# Designing a nanobody against acyl carrier protein

The target is acyl carrier protein: MDELKQIFSSVTGMKVEDINDNISRDNNDDVWDSFAHLMLISEIEDKLKIKFTMEEVEGIRNFKQLNDIAAKKRG

The starting nanobody, numbered sequentially like the target: QVQLVESGGGLVRTGGSLRLSCAASGSISSKRAEKWYRQAPGLQREWIATILPYGRVYYASSVEGRFTGSRENEETVYLYLNNLEPEDTAVYYCEVLDFSRRRSYWGQGTQVTVSS

Modelled complex:
């Protein structure tokens, strides 16, 4: 959980304390744009040793979804 | 100021193989992604592969298992096309996504023609 927020903060520049389930690509499109999204996916896969499917990469629109999917893949 | 050049296209028979390359002539950040697309005459451009910054590659279902994307150095990314079919005939384009500049760059495309 906190490790994911740290990765998210590093990629987007958002402070960890400001990251919550309502953060989305729609309401934060200046920092969670398409470039940041690809970097985020890559960093998470590398650091947390998980793999997203293409459907998941395209379908993740907010932090809740990101966190839920990452948690399921970690077990 | 960044110029991308795709190369390696050509005429090949069904079942054949080609290696496409995409090379940058300017400065691009070390944090980047690359995508490959193709466009057949009269059709919409089709995404076929994305190479993530740490090298993981996603493929469209139409090419998965036949095509392999690889970033083998900071200057060049490759797309290996195997078991080619006439339906793979298209102009192939690369896109480089520069995370630092939040910009993408495109090449002019390279023609792949697969004969029966």
């Amino acid at each position: 959980m906190d490790e994911l927020k740290q990765i998210f903060s590093s990629v987007t520049g958002m402070k960890v304390e400001d990251i919550n389930d309502n953060i989305s690509r729609d309401n934060n499109d200046d920092v969670w744009d398409s470039f940041a999204h690809l970097m985020l996916i890559s960093e998470i896969e590398d650091k947390l040793k998980i793999k997203f499917t293409m459907e998941e990469v395209e379908g993740i629109r907010n932090f809740k979804q990101l966190n839920d999917i990452a948690a399921k893949k970690r077990g | 100021q960044v110029q991308l050049v795709e190369s390696g296209g050509g005429l090949v028979r069904t079942g054949g193989s080609l290696r496409l390359s995409c090379a940058a002539s300017g400065s691009i950040s070390s944090k980047r992604a690359e995508k490959w697309y193709r466009q057949a005459p009269g059709l919409q451009r089709e995404w076929i592969a994305t190479i993530l910054p740490y090298g993981r590659v996603y493929y469209a279902s139409s090419v998965e298992g036949r095509f392999t994307g690889s970033r083998e150095n900071e200057e060049t990314v490759y797309l290996y096309l195997n078991n080619l079919e006439p339906e793979d005939t298209a102009v192939y384009y690369c896109e480089v996504l520069d995370f630092s500049r939040r910009r993408s760059y495109w090449g002019q495309g390279t023609q792949v023609t697969v004969s029966s």

Every structure here, and every judgment that binding rises, falls or holds, is computed rather than measured.

## Trial 1

The binder's Tyr58 hydrogen-bonds to the target's Glu45 and Phe52 backbone, and rests against Thr53, Met54 and Val57. Should we prioritize tyrosine 58 to arginine when choosing binders to make?

Result: No, predicted binding falls sharply. The variant cannot be placed reliably on the target. A flexible, charged side chain probably makes a poor substitute for a ring beside the target's nonpolar Met54 and Val57.

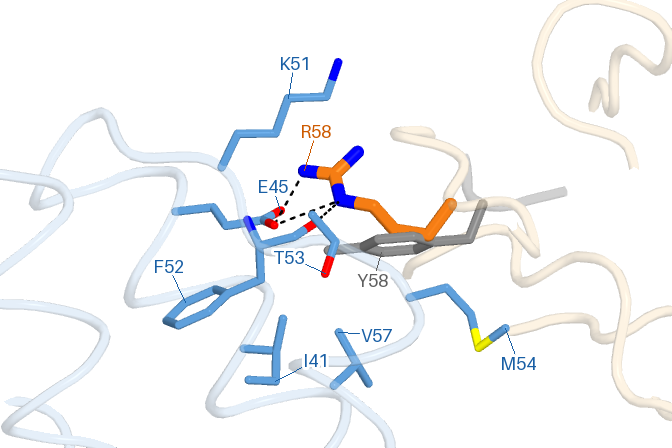
Tyrosine 58 (gray) to arginine (orange), with target residues including Glu45, Met54 and Val57 in blue. Only one of the repeated predictions is pictured each time, with dashes for its possible hydrogen bonds; a bond that most other predictions lack is treated as absent in the text.

## Trial 2

The binder's Leu52, in CDR2, sits against the target's Ser42. What's the verdict on leucine 52 to phenylalanine?

Result: Unfavorable, with weaker predicted binding. No dependable structure of the complex emerges, so we can only suspect that the larger, rigid ring lacks room against this target helix.

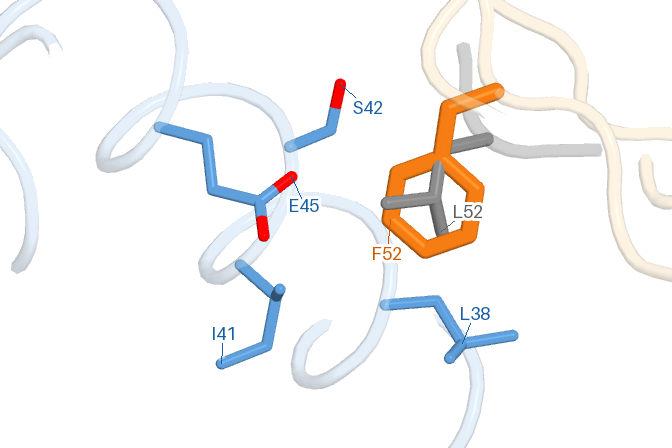
Leucine 52 to phenylalanine, with the target's Leu38, Ile41, Ser42 and Glu45.

## Trial 3

In CDR3, the binder's Phe99 lies against the target's Phe35 and Met39. Does phenylalanine 99 to tryptophan hurt binding?

Result: Yes, it is predicted to hurt. Tryptophan keeps those partners and also reaches the target's Val11 and Ala36. Touching more residues need not mean fitting better, and its bulk may sit awkwardly on this hydrophobic patch.

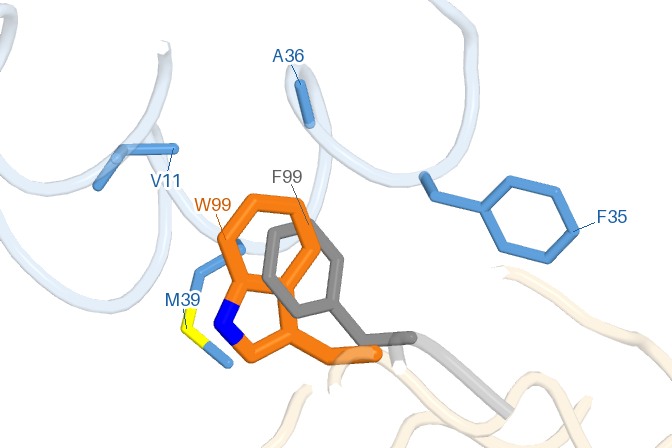
Phenylalanine 99 to tryptophan, with the target's Val11, Phe35, Ala36 and Met39.

## Trial 4

The binder's Ser100 makes no lasting contact with the target. Does serine 100 to aspartate weaken or strengthen binding?

Result: Neither; computed binding is about steady. Aspartate finds no regular partner either, which may be why its negative charge matters little. The starting sequence remains our working design.

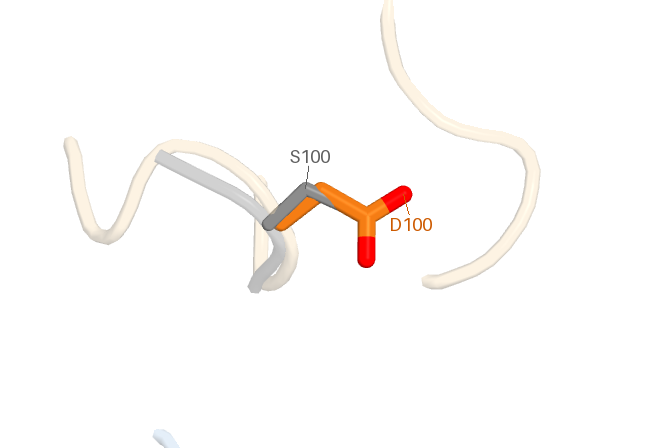
Serine 100 to aspartate, with no target residue near enough to draw.

## Trial 5

Take the same unengaged binder serine and give it the opposite charge. Does serine 100 to arginine raise binding?

Result: It does in the prediction, and Arg100 enters the working design. It has no persistent target partner, so the contacts do not explain the gain. Longer-range attraction to the acidic target is conceivable, although aspartate brought no matching penalty.

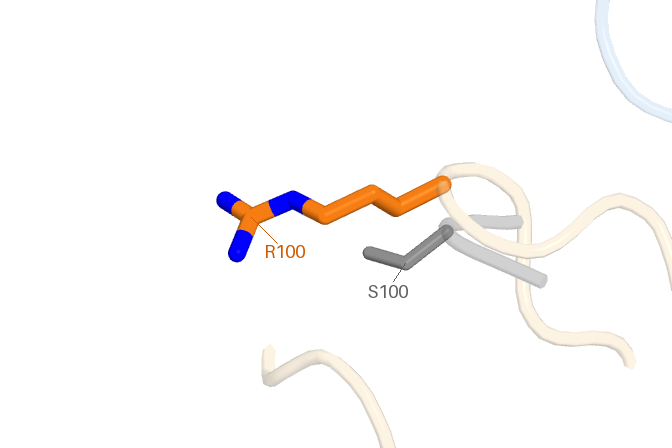
Serine 100 to arginine, with no target residue close enough to appear.

## Trial 6

In CDR1, the binder's Lys31 leans on the target's Met39 and forms a salt bridge with Glu43. Does lysine 31 to isoleucine raise, lower or preserve binding?

Result: It lowers predicted binding. Isoleucine still meets Met39 but cannot pair with Glu43. The binder's Tyr54 picks up contact with the target's Met39 and a backbone hydrogen bond to Ser42, apparently too little to repay the lost salt bridge.

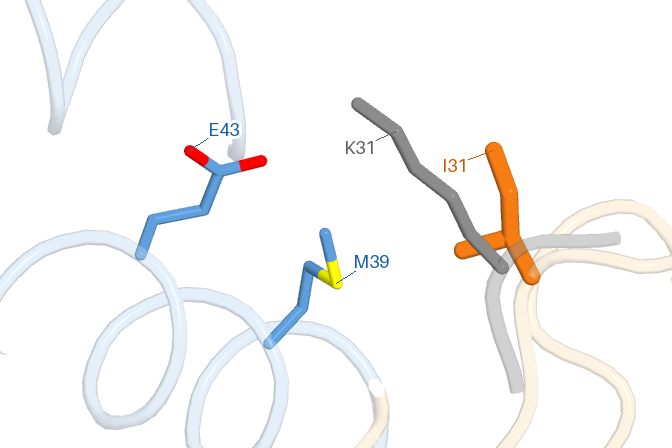
Lysine 31 to isoleucine, with the target's Met39 and Glu43.

## Trial 7

The binder's Tyr54 touches the target's Ser42, Glu43 and Asp46, hydrogen-bonding to Glu43, while its Phe99 covers the target's Phe35 and Met39. Should we prioritize tyrosine 54 to lysine together with phenylalanine 99 to tryptophan?

Result: No, binding is expected to fall. Lys54 forms salt bridges with Glu43 and Asp46 and a backbone hydrogen bond to Ser42, but the binder's Lys31 loses its bridge to Glu43. Trp99 again extends to the target's Val11 and Ala36. Tryptophan was unfavorable alone and may account for the loss, leaving the lysine's effect uncertain.

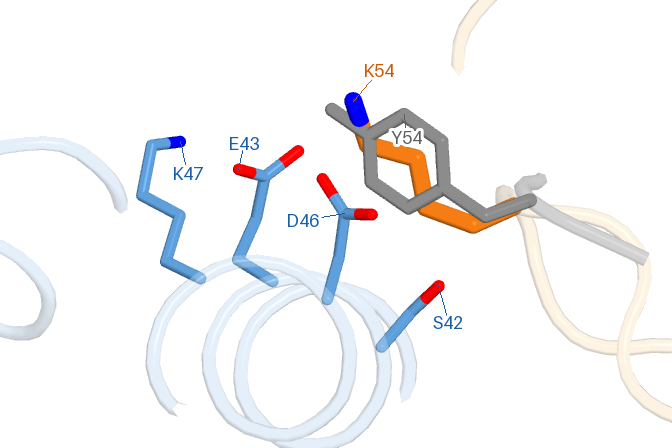
Tyrosine 54 to lysine, with the target's Ser42, Glu43, Asp46 and Lys47.

## Trial 8

The binder's Tyr54 still lies along the target's Ser42, Glu43 and Asp46, and its Tyr58 engages the target's Glu45, Phe52, Met54 and Val57. What's the verdict on tyrosine 54 to arginine plus tyrosine 58 to glutamate?

Result: Very unfavorable, with much weaker predicted binding and no trustworthy bound arrangement. Glutamate would remove a ring and put negative charge near the target's Glu45. That is a plausible cause, but the two mutations cannot be separated here.

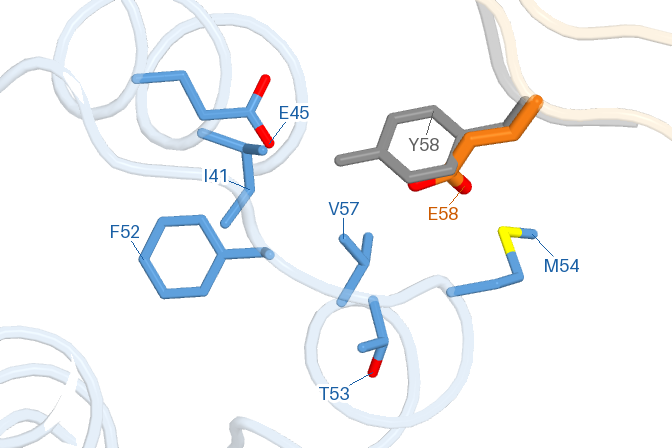
Tyrosine 58 to glutamate, overlaid on the earlier design's pose, with target residues including Glu45, Met54 and Val57.

## Trial 9

The binder's Arg56 runs alongside the target's Glu45 and Lys51, forming a salt bridge with Glu45 and a hydrogen bond to the Phe52 backbone. Does arginine 56 to serine hurt binding?

Result: No, modelled binding is essentially unchanged. Serine retains only a hydrogen bond to Glu45, which suggests that a small polar contact can suffice in this setting. The working design keeps arginine.

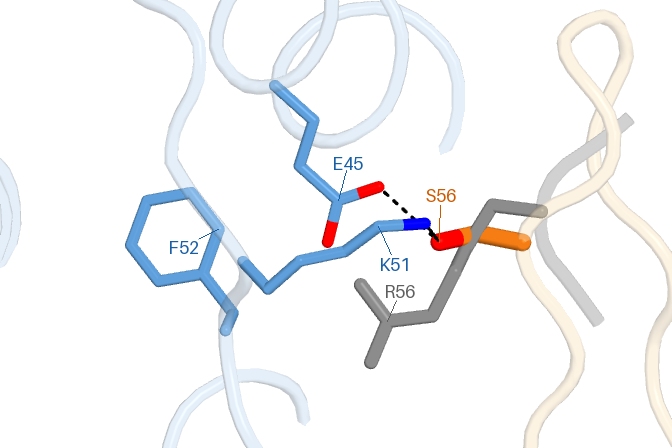
Arginine 56 to serine, with the target's Glu45, Lys51 and Phe52.

## Trial 10

Start again from the binder's Arg56 and its links to the target's Glu45, Lys51 and Phe52. Does arginine 56 to asparagine weaken or strengthen binding?

Result: Neither; predicted binding holds about level, and arginine stays. Asparagine hydrogen-bonds to Glu45, while the binder's Tyr58 gains contact with the target's Lys51, Phe52 and Thr53. The nearby ring may make up for what the shorter side chain gives away.

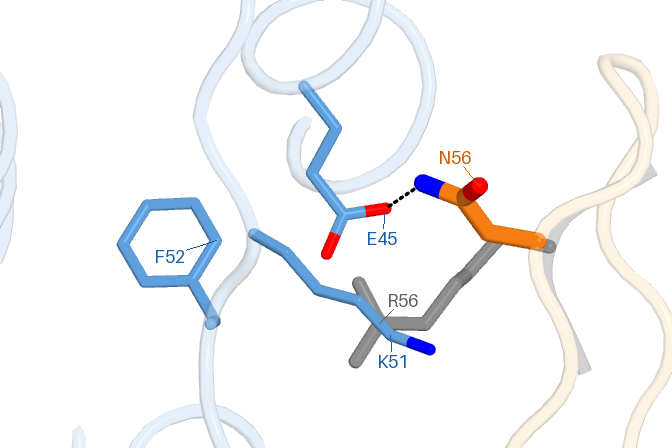
Arginine 56 to asparagine, with the target's Glu45, Lys51 and Phe52.

## Trial 11

The binder's Tyr58 hydrogen-bonds to the target's Glu45 and Phe52 backbone and presses against Met54 and Val57. Does tyrosine 58 to phenylalanine, which removes only the hydroxyl, raise binding?

Result: It does, by computation, and Phe58 joins the working design. The hydrogen bonds vanish, while the ring stays on Met54 and Val57. A hydroxyl must shed water to enter an interface, and here its bonds may not cover that cost.

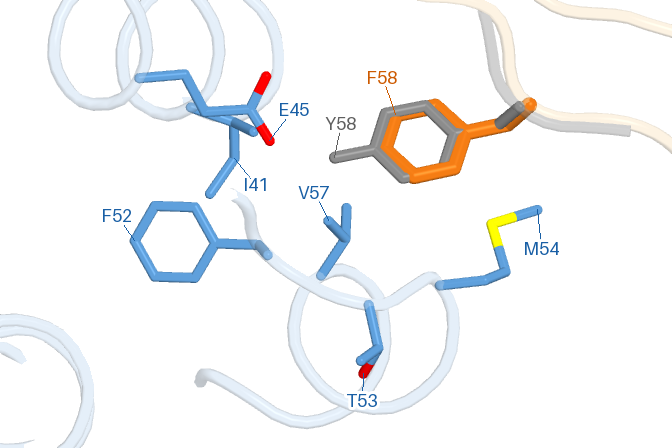
Tyrosine 58 to phenylalanine, with target residues including Glu45, Phe52, Met54 and Val57.

## Trial 12

In CDR3, the binder's Arg102 forms a salt bridge with the target's Asp33. Does arginine 102 to lysine raise, lower or preserve binding?

Result: It preserves predicted binding. Lysine keeps the bridge and lies against the target's Asp33 and Phe35, so the positive charge seems to matter more than the group carrying it. The working design retains Arg102.

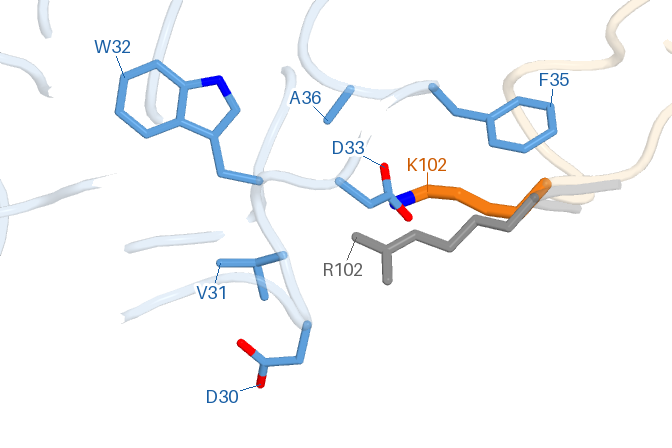
Arginine 102 to lysine, with target residues including Asp30, Asp33 and Phe35.

## Trial 13

The binder's Tyr54 contacts the target's Ser42, Glu43 and Asp46, and its Phe99 meets the target's Phe35 and Met39. Should we prioritize tyrosine 54 to lysine together with phenylalanine 99 to leucine?

Result: Yes, predicted binding rises, and both mutations enter the working design. Lys54 forms a salt bridge with Asp46, while Leu99 keeps Phe35 and Met39 and adds the target's Leu38. Better charge pairing, a neater hydrophobic fit, or both could be responsible; neither mutation is tested alone.

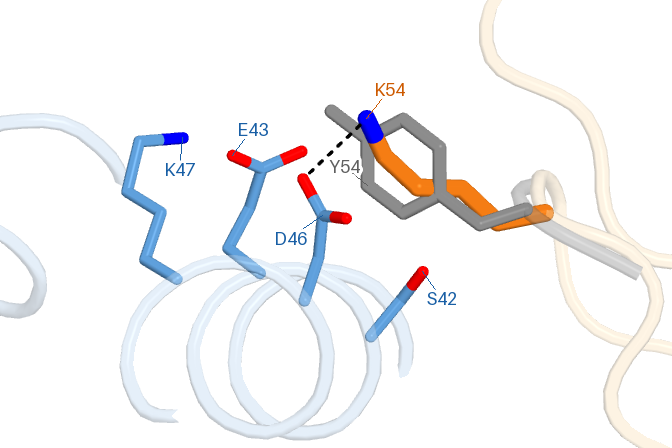
Tyrosine 54 to lysine, with the target's Ser42, Glu43, Asp46 and Lys47.

## Trial 14

The binder's Arg56 still pairs with the target's Glu45, touches Lys51 and bonds to the Phe52 backbone. Does arginine 56 to valine hurt binding?

Result: Yes, computed binding drops. Valine only grazes Glu45 and, unlike serine or asparagine, has no side-chain group to hydrogen-bond with it. Polarity probably matters here, although those earlier mutations were made in a different working design, where the binder's Tyr58 also bonded to Glu45.

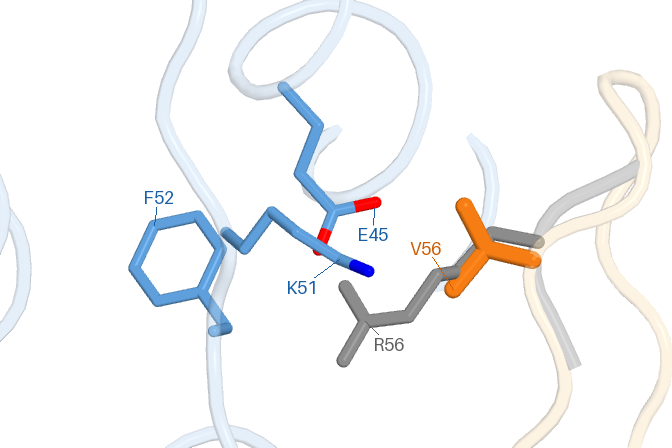
Arginine 56 to valine, with the target's Glu45, Lys51 and Phe52.

## Trial 15

The binder's Phe58 rests on the target's Met54 and Val57. With Lys54 and Leu99 now in the binder, does phenylalanine 58 to tyrosine weaken or strengthen binding?

Result: It weakens predicted binding. The hydrogen bonds to the target's Glu45 and Phe52 backbone return, along with contact to Thr53. This agrees with trial 11 and supports the inference that the hydroxyl costs more than it earns.

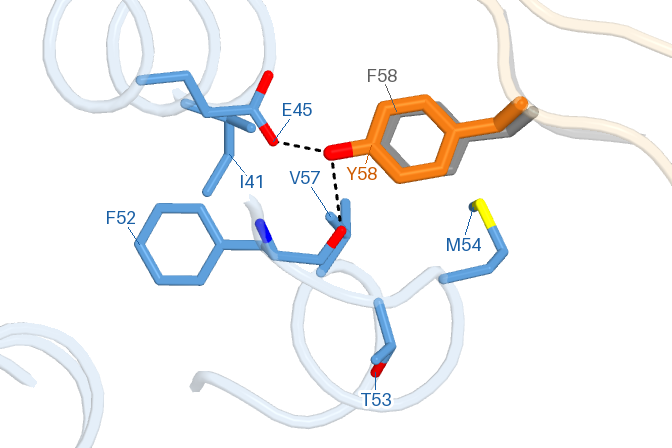
Phenylalanine 58 to tyrosine, with target residues including Glu45, Phe52, Thr53 and Met54.

## Trial 16

The binder's Lys54 pairs with the target's Asp46, and its Phe58 sits on the target's Met54 and Val57. Does lysine 54 to tyrosine, combined with phenylalanine 58 to tyrosine, raise binding?

Result: It doesn't; modelled binding falls. Tyr54 touches the target's Ser42 and Asp46 and hydrogen-bonds to Glu43, but the salt bridge is gone. Tyr58 makes the same contacts as in trial 15. Since that mutation is unfavorable alone, we cannot assign a separate cost to losing the lysine.

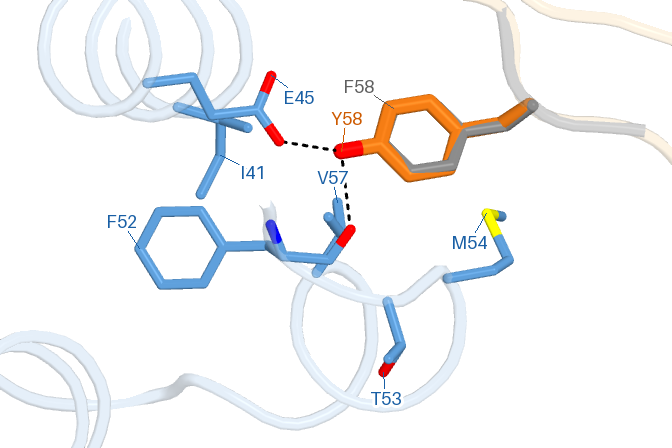
Phenylalanine 58 to tyrosine, with target residues including Glu45, Phe52, Met54 and Val57.

## Trial 17

The binder's Arg56 engages the target's Glu45, Lys51 and Phe52, while its Arg100 just brushes the target's Met39. Does arginine 56 to glutamine plus arginine 100 to asparagine raise, lower or preserve binding?

Result: The pair lowers predicted binding. Gln56 keeps only the hydrogen bond to the Phe52 backbone, and Asn100 remains at the fringe of Met39. The binder's Lys54 also loses its salt bridge to the target's Asp46. Weaker attraction to an acidic surface is a reasonable explanation, but neither mutation can be singled out.

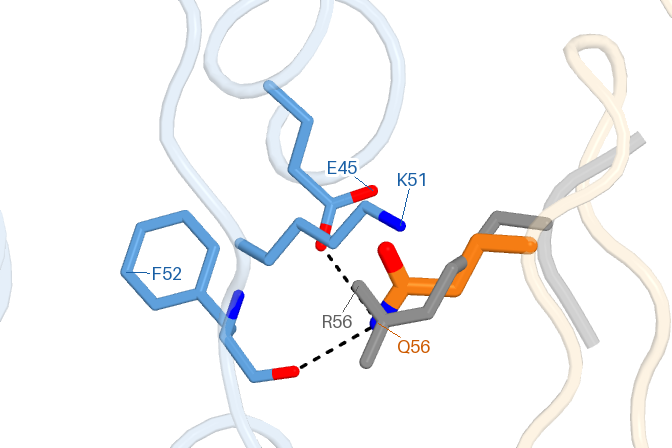
Arginine 56 to glutamine, with the target's Glu45, Lys51 and Phe52.

## Trial 18

In CDR1, the binder's Ala33 makes only glancing contact with the target's Leu38. Should we prioritize alanine 33 to tyrosine?

Result: No, binding is predicted to fall steeply. Tyrosine meets the target's Phe35 and Leu38 and hydrogen-bonds to the Ser34 backbone, and the binder's Pro53 gains contact with the target's Met39. However, the binder's Arg56 and Leu99 lose their packing against the target's Glu45 and Leu38 respectively, and its Arg102 loses a hydrogen bond to the target's Asp30 backbone. The large ring probably acts as a wedge, unsettling the surrounding interface.

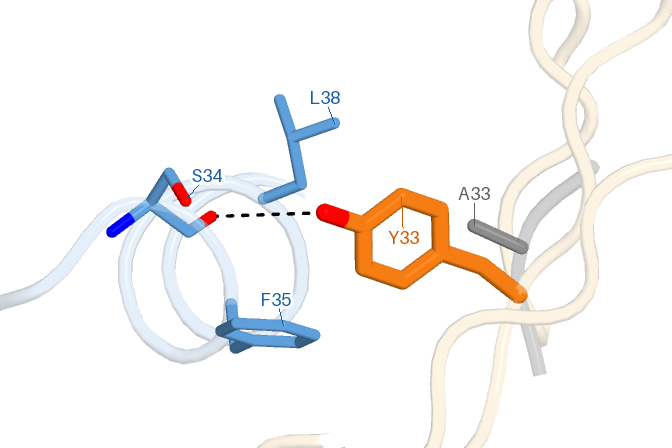
Alanine 33 to tyrosine, with the target's Ser34, Phe35 and Leu38.

## What this target wants from a binder

The best design is the working design from trial 13: QVQLVESGGGLVRTGGSLRLSCAASGSISSKRAEKWYRQAPGLQREWIATILPKGRVFYASSVEGRFTGSRENEETVYLYLNNLEPEDTAVYYCEVLDLRRRRSYWGQGTQVTVSS

It carries serine 100 to arginine, tyrosine 58 to phenylalanine, tyrosine 54 to lysine and phenylalanine 99 to leucine. Its predicted binding is far better than the starting nanobody's, and its interface is modelled with confidence.

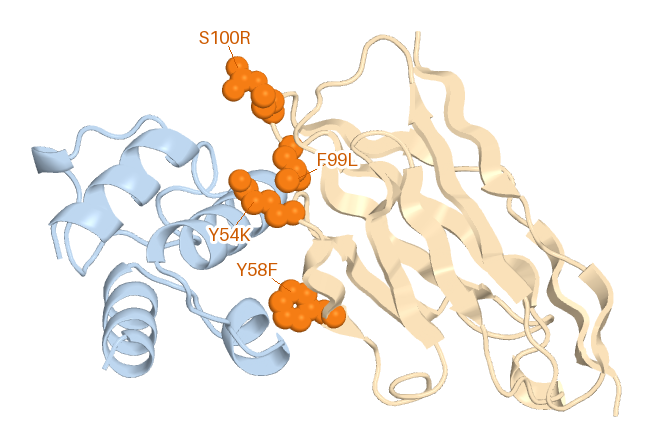
The final complex, with the target pale blue, the binder pale orange and side chains that differ from the start as orange spheres.

The predictions favor well-fitted nonpolar side chains on two patches. The binder's Phe58 and framework Trp47 meet the target around Met54, with phenylalanine preferred over tyrosine at 58. The binder's Leu97 and Leu99 cover the target's Phe35, with Leu99 extending to Leu38 and Met39. Between the patches, the binder's Leu52 and Pro53 sit against the target's Ser42.

They also favor positive charges facing the target's acids: binder Lys31 with Glu43, Lys54 with Asp46, Arg56 with Glu45 and Arg102 with Asp33. Lysine serves about as well at binder position 102, and serine or asparagine is tolerated at 56, at least alongside Tyr58. Arg100 helps without a clear partner, while Lys54 and Leu99 are supported as a pair.

On the binder, the predictions argue against extra bulk at 33, 52 and 99, charge at 58, and nonpolar replacements at 31 and 56. Added contacts alone are a poor reason to choose a mutation, because several variants gain them and are still predicted to bind more weakly.